# Tuning a minibinder against a Bacteroides DUF488 protein

An arginine, set beside a tryptophan in a loop, is the landmark of this site on a DUF488 domain-containing protein from Bacteroides. Its side chain offers both a positive charge and a long stem for other residues to lie against.

The target sequence: MEIYTSYFGKLKRLQESNILPVSITVIPPRWFGGRTYVELAPRRGMLGLSSDEYRKEFSKILRMNSPMKVYKDLEIMVRNDKKVAIALLCYESPEKFCHRHLVAEWFMEKLGIEVREFDYVPKIEAPVPEQLNLF

The starting minibinder, 77 residues long: QQPMFSDMIRAQALDRVFEKYGVSPEAEQELWEKYQDLPLTEEQFRQGIAEVARRSGLSERQIREAVREIMRLGFGQ

Structure prediction before any mutation:
Amino acid sequence: MEIYTSYFGKLKRLQESNILPVSITVIPPRWFGGRTYVELAPRRGMLGLSSDEYRKEFSKILRMNSPMKVYKDLEIMVRNDKKVAIALLCYESPEKFCHRHLVAEWFMEKLGIEVREFDYVPKIEAPVPEQLNLF
Amino acid sequence: QQPMFSDMIRAQALDRVFEKYGVSPEAEQELWEKYQDLPLTEEQFRQGIAEVARRSGLSERQIREAVREIMRLGFGQ
């Protein structure tokens, strides 16, 4: 079973690829009707932490989980939904750090499983003139 | 340095604005599907604001202000 990391912005591409989207956030977008695996979600008190503090706190969450049990839970979901792979979703775009990347490191460290970001190619950044218009 | 959850906070604020102005989850998902290859926040945010303004009869500026107020109130998790 292949495991990817991705984000809610790729949902259509994941579905078109027959990949099971699973949220690892406590509160997914209200329009996301897919499965959630909250055991890998950050806790409420972690919002606003620095990157270093976040890594330390999320490591505690990972230590509370058996990697093999998590892998088997995900495998059951993929089998039950008749998908070819799974993607663990959070909100952040691929250029930004988020806890899904800590999960990827954890699977490699504990089980020797490579977890890649789905369909990600780094881009040369262009100016973002409309960013001020969002706020 | 950007906050760890900036995309999440903006997305959740937009969810709340859509809910406040009666945009269905299905209609919101349709907007999201149009811009799935973009970062969640930029194109979906822009189009979401325009859609809420159109449905509510409010200006895009009024909707942007509503979103900023929700974000200032600190919707997390």
């Amino acid at each position: 079973m292949e495991i990817y990391t991705s984000y809610f912005g790729k949902l259509k591409r994941l579905q078109e690829s027959n990949i099971l989207p699973v949220s690892i956030t406590v509160i997914p977008p209200r329009w996301f009707g897919g499965r959630t695996y909250v055991e890998l979600a950050p806790r409420r008190g972690m919002l606003g932490l620095s990157s270093d503090e976040y890594r330390k706190e999320f490591s505690k969450i990972l230590r509370m989980n058996s990697p093999m049990k998590v892998y088997k839970d995900l495998e059951i979901m993929v089998r039950n939904d008749k998908k070819v792979a799974i993607a663990l979703l959070c909100y952040e775009s691929p250029e930004k750090f988020c806890h899904r990347h800590l999960v990827a490191e954890w699977f490699m460290e504990k089980l020797g499983i490579e977890v890649r970001e789905f369909d990600y190619v780094p881009k040369i950044e262009a100016p973002v003139p409309e960013q001020l218009n969002l706020f | 340095q950007q906050p760890m959850f900036s995309d999440m906070i903006r997305a959740q604020a937009l969810d709340r604005v859509f809910e406040k102005y009666g945009v269905s989850p299905e209609a919101e998902q349709e907007l999201w599907e149009k811009y799935q290859d973009l970062p969640l926040t930029e194109e979906q945010f822009r189009q979401g604001i325009a859609e809420v303004a159109r449905r509510s009869g409010l200006s895009e500026r009024q909707i942007r202000e509503a979103v900023r107020e929700i974000m200032r109130l600190g919707f997390g998790q």

Structures and binding changes alike are computed, not measured, with outcomes reflecting how a model judges each variant's interface.

At the start, the binder's first two helices meet the target's Arg30 and Trp31, while its N-terminal end lies along the target's Leu47, Tyr54, Tyr91 and Lys96. Each variant adds one mutation to the reference, the best design so far, and replaces it only by ranking better.

## 1. What does E28I do in the second helix?

The binder's Glu28 forms a salt bridge with the target's Arg30 and rests against Trp31. With isoleucine here, the variant ranks worse. The model cannot place it with confidence, so its contacts are unknown. Isoleucine could lie against a tryptophan, but the charge pair it gives up probably matters more.

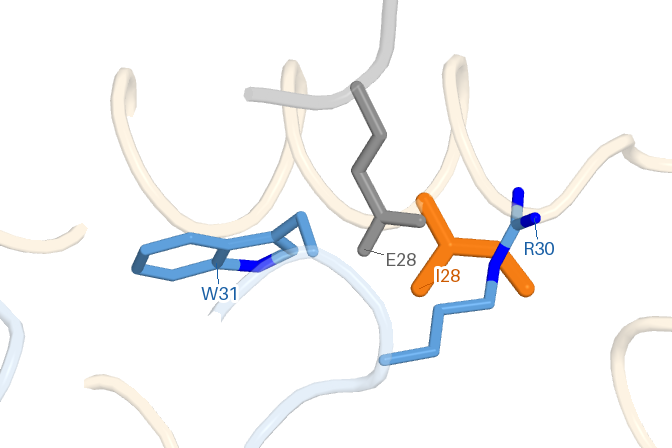
E28I laid onto the earlier pose, with the old side chain gray, the new one orange and the target's Arg30 and Trp31 blue. Each close-up shows one of several predicted models, with close polar atoms joined by dashes; some don't hold up in repeat predictions, and the text doesn't count them.

## 2. What if E28K reverses the charge?

Lysine replaces the same glutamate beside the target's Arg30 and Trp31. This is predicted to impair binding, and no reliable pose emerges. Lysine may repel the arginine, but since neutral isoleucine also ranks lower, loss of the acid is the simplest explanation for both.

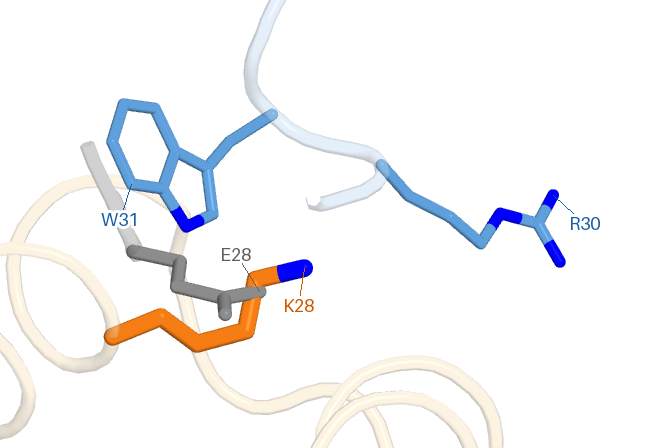
E28K beside the target's Arg30 and Trp31.

## 3. How does D15Y fare in the first helix?

The binder's Asp15 sits against the target's Pro29 and Arg30 and hydrogen bonds to the arginine's backbone. The tyrosine variant is expected to be a weaker binder. Its placement is uncertain, but a bulky ring seems unlikely to reproduce the close backbone approach of a short carboxylate.

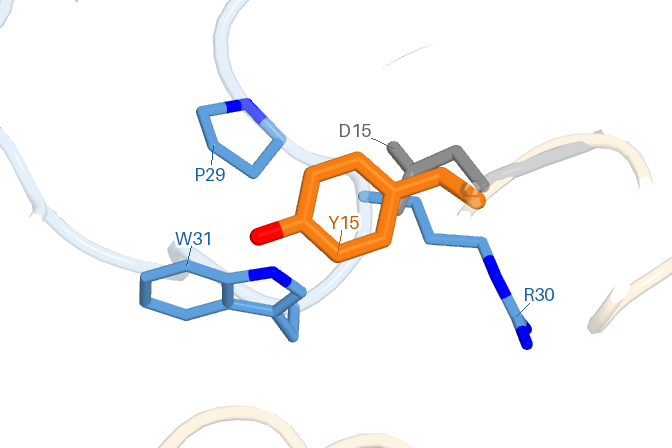
D15Y laid onto the earlier pose, with the target's Pro29, Arg30 and Trp31.

## 4. What is the effect of R46K?

Arg46, in the binder's third helix, has no lasting contact with the target. Lysine there ranks about the same. The pose shifts, yet the new side chain finds no regular partner either, so keeping the charge at an unengaged position probably changes little.

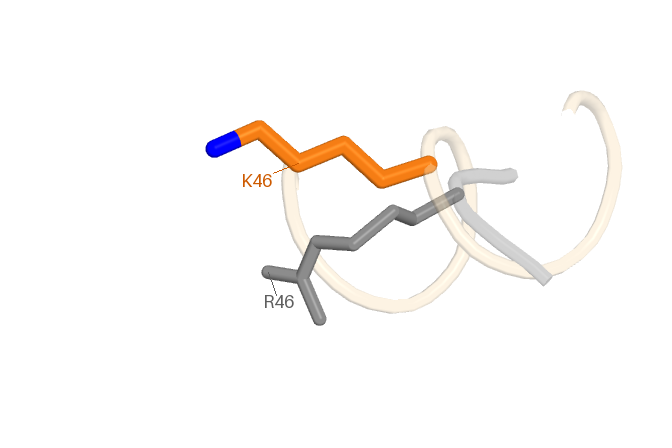
R46K, with the old binder laid onto the new pose and no target residue near enough to draw.

## 5. What follows from V23Y between the helices?

Val23, in the loop joining the binder's first two helices, hydrogen bonds through its backbone to the target's Arg30. The tyrosine variant ranks lower and yields no dependable pose. Tyrosine has the same backbone atoms, so the cost may be indirect, with its larger ring disturbing the loop that positions them.

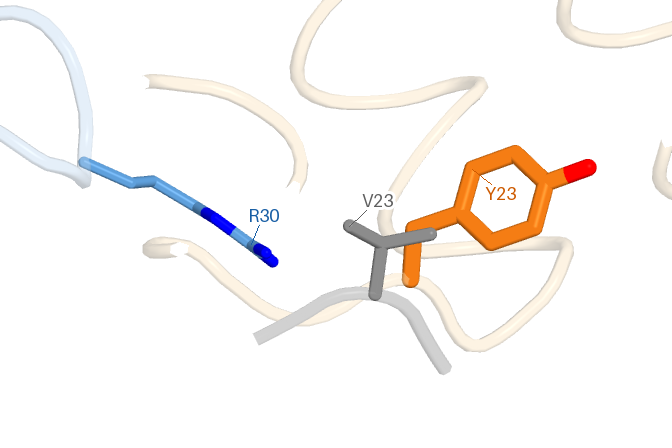
V23Y next to the target's Arg30.

## 6. What happens when F18E brings in an acid?

Phe18 in the binder's first helix only grazes the target's Arg30. Glutamate is predicted to impair binding, and the model settles on no clear arrangement. The slight original contact does not explain this. Perhaps the ring supports the binder's own helix packing, which a charged group would do poorly.

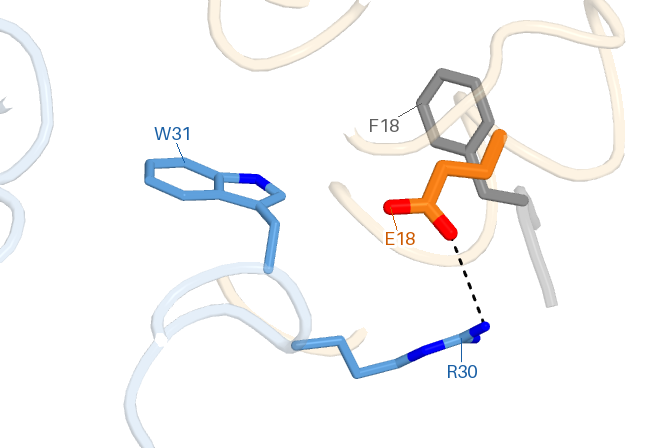
F18E with the target's Arg30 and Trp31.

## 7. How does an aromatic ring do in M8F?

The binder's Met8, in the first helix, lies against the target's Leu47 and Tyr91. Phenylalanine leaves the ranking essentially unchanged. In a shifted pose it keeps Leu47 but not Tyr91, and the binder's Asp7 stops pressing against the target's Lys96. Another hydrophobic side chain apparently serves about as well.

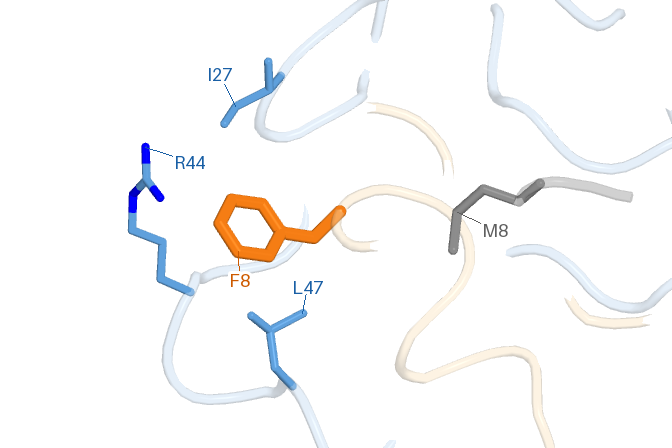
M8F, with the old binder laid onto the new pose, near the target's Ile27, Arg44 and Leu47.

## 8. What does a polar side chain do in M4Q?

Met4, in the binder's opening loop, touches the target's Ser51, Tyr54 and Phe97. The glutamine variant ranks roughly level with the reference. The pose moves, Gln4 retains only Phe97, and the binder's Phe5 leaves the target's Leu47. The methionine's broader contact therefore seems dispensable.

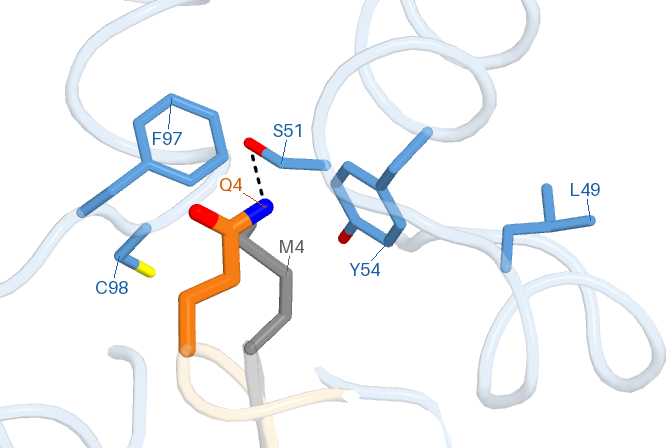
M4Q among the target's Leu49, Ser51, Tyr54, Phe97 and Cys98.

## 9. How does Q77S fare at the C-terminus?

The binder's terminal Gln77 just brushes the target's Arg44. Shortening it to serine is predicted to leave binding much as it was. Serine makes no persistent contact, and the original touch probably contributes little.

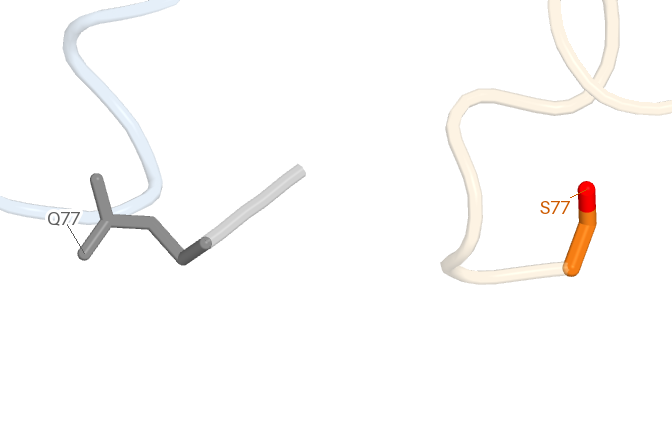
Q77S, with the old binder laid onto the new pose and no target residue in drawing range.

## 10. What if D7Y trades an acid for a ring?

Asp7, in the binder's first helix, rests against the target's Glu92 and Lys96 and forms a salt bridge with the lysine. The tyrosine variant ranks about the same. Its pose is too uncertain for contacts to explain why, but this charge pair appears easier to spare than the one made by the binder's Glu28.

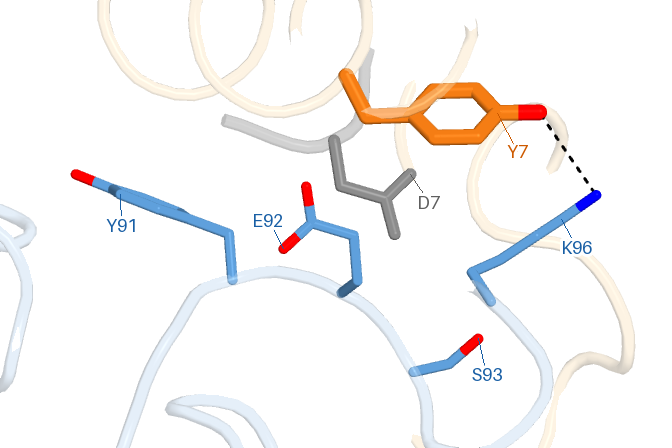
D7Y with the target's Tyr91, Glu92, Ser93 and Lys96.

## 11. What comes of adding a side chain with G76E?

Gly76, in the binder's tail, makes glancing contact with the target's Ile27. With glutamate, the ranking holds steady. Glu76 skims the target's Arg44, while the backbone of the binder's Met8 gains a hydrogen bond to the target's Glu92 and the binder's Ile9 meets the target's Leu47. These additions apparently count for little.

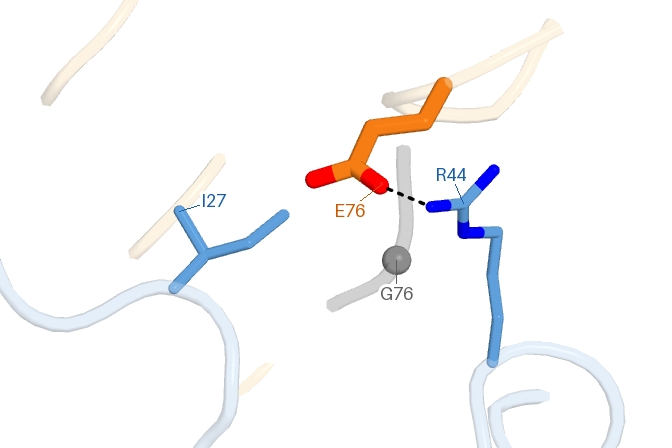
G76E, with the old binder laid onto the new pose, near the target's Ile27 and Arg44.

## 12. What does Q2R do at the other end?

Gln2, in the binder's opening loop, lightly touches the target's Lys96. The arginine variant is expected to bind about as well as the reference. Arg2 has no consistent partner, though the binder's Gln36 now meets the target's Arg13. A flexible terminus may let the new charge stay clear of the lysine.

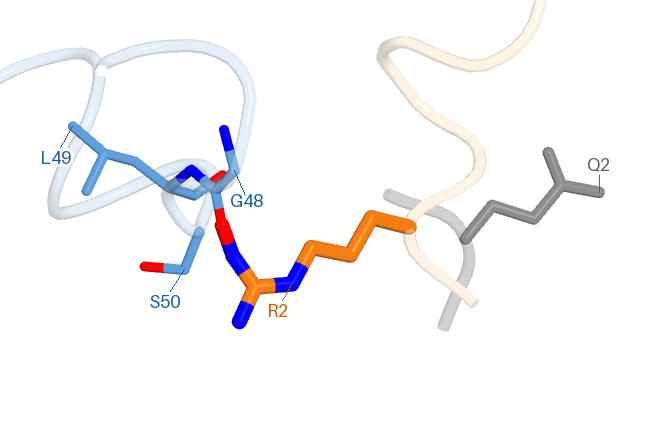
Q2R, with the old binder laid onto the new pose, near the target's Gly48, Leu49 and Ser50.

## 13. What happens when R68Q removes a charge?

Arg68, in the binder's fourth helix, makes no sustained contact with the target. Glutamine ranks much the same. It too stays unengaged, so the charge here seems to matter little to the interface.

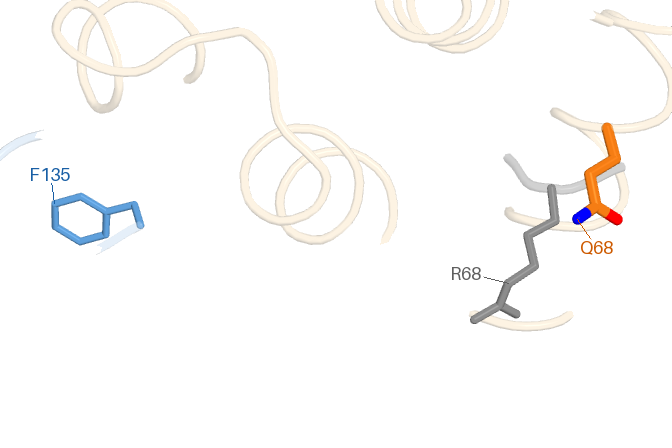
R68Q with the target's Phe135.

## 14. How does a shorter acid do in E19D?

The binder's Glu19, in the first helix, lies against the target's Arg30 without forming a salt bridge. Aspartate is predicted to improve binding, and this variant becomes the reference.

Asp19 does form a salt bridge with Arg30, plausibly because the shorter side chain holds its charge at a better distance. The pose also shifts, which may contribute. The binder's Phe5, Ala11 and Gln12 gain contact with the target's Met46, Phe135 and Ile27, respectively, while the binder's Asp7 and Met8 lose their packing against the target's Lys96 and Leu47.

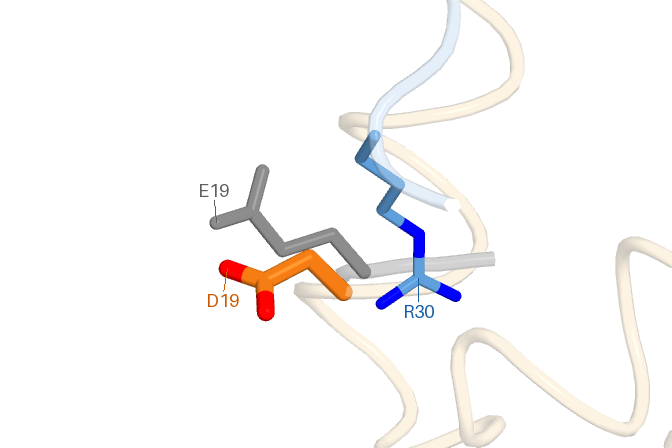
E19D beside the target's Arg30.

## 15. What follows from F45D in the third helix?

In the reference, now carrying E19D, the binder's Phe45 leans on the target's Leu134. The aspartate variant ranks worse and cannot be placed reliably. A small charged group is a poor partner for leucine, and losing the ring might also loosen the binder's own fold.

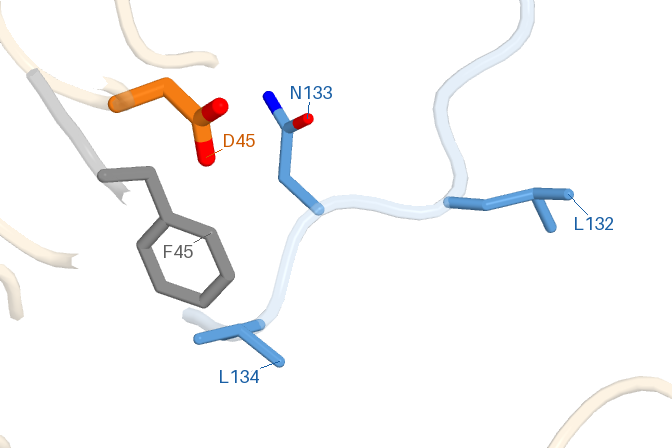
F45D with the target's Leu132, Asn133 and Leu134.

## 16. What if S56A removes a hydroxyl?

Ser56, also in the binder's third helix, has no regular partner on the target. With alanine the design ranks far higher, so S56A joins E19D in the reference.

Ala56 is no more engaged than the serine, so its own contacts do not explain the gain. Alanine favors helices and may steady the fold. In the shifted pose, the binder's Ser6 hydrogen bonds to the target's Lys96, and the binder's Asp7 lies against the target's Glu92, hydrogen bonding to it through its own backbone. The binder's Phe5 leaves the target's Pro42 and Met46, and Ala11 parts from the target's Phe135.

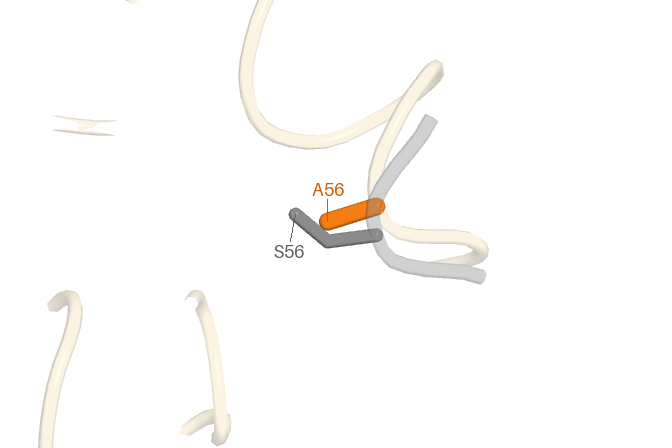
S56A, with no target residue close enough to show.

## 17. How does a longer acid do in D37E?

Asp37, in the binder's second helix, forms salt bridges with the target's Lys10 and Arg13. The glutamate variant is expected to be a much stronger binder, and D37E is carried forward too.

Glu37 keeps only the bridge to Arg13, and the pose adjusts. The binder's Glu33 meets the target's Gly9, while the binder's Gln36 rests on the target's Tyr7 and hydrogen bonds to the Gly9 backbone. The binder's Trp32 gives up the target's Phe8 and Gly9, and Met4 leaves the target's Phe97. The extra reach may let the helix settle more favorably while preserving a charge pair.

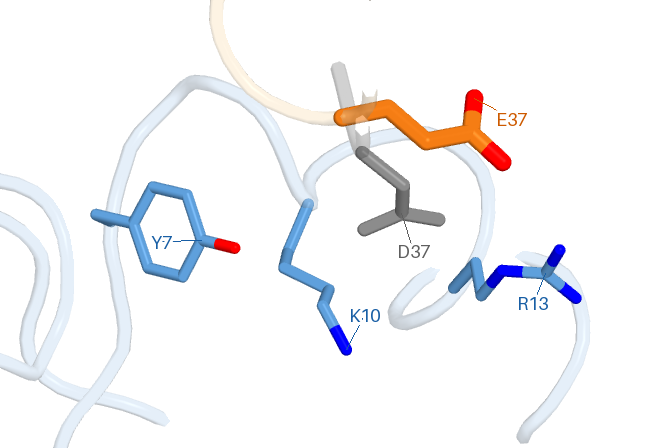
D37E with the target's Tyr7, Lys10 and Arg13.

## 18. What comes of a positive charge in Q12K?

In the current reference, Gln12 in the binder's first helix only skims the target's Ile27 and Tyr91. Lysine brings no appreciable change in rank and is not kept. It brushes the same residues, probably too lightly for its charge to matter.

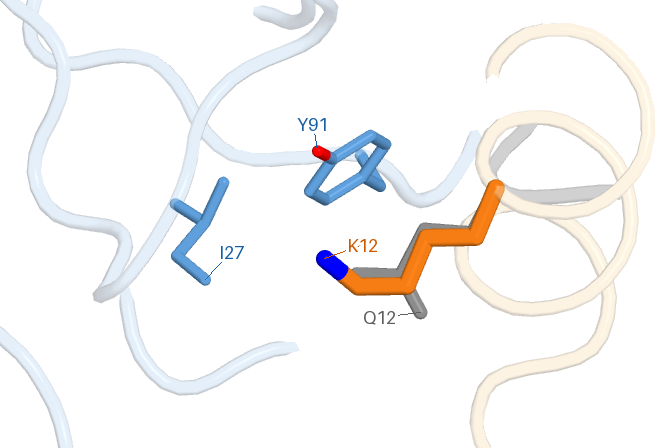
Q12K near the target's Ile27 and Tyr91.

## Which design ranks best overall?

The design carrying E19D, S56A and D37E ranks far better than the start, and its interface is predicted with confidence.

Its sequence: QQPMFSDMIRAQALDRVFDKYGVSPEAEQELWEKYQELPLTEEQFRQGIAEVARRAGLSERQIREAVREIMRLGFGQ

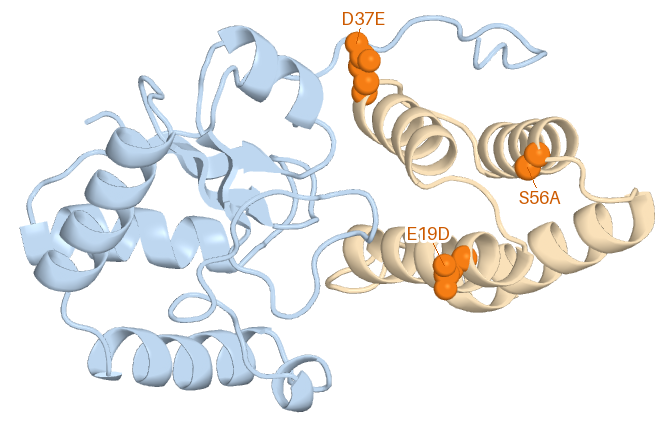
The final complex, with the target pale blue, the binder pale orange and the side chains from E19D, S56A and D37E as orange spheres.

## What does this target want from a binder?

The predictions favor acids around the target's Arg30 and Trp31. On the binder, that means Asp15 reaching the arginine's backbone, with Asp19 and Glu28 pairing with its charge. Length counts as well: the shorter aspartate is preferred at position 19, and the longer glutamate at position 37, facing the target's Arg13.

They also favor nonpolar residues that may support the binder's shape: Phe18, Val23, Ala56 and Phe45. The binder's N-terminal stretch covers the target's Leu47, Tyr54, Tyr91 and Lys96, but it tolerates the mutations tried there, as does the C-terminal tail.

The changes predicted to weaken binding, and so to avoid, are replacing the acid at binder position 15 or 28, putting an acid in place of Phe18 or Phe45, and enlarging Val23 to tyrosine.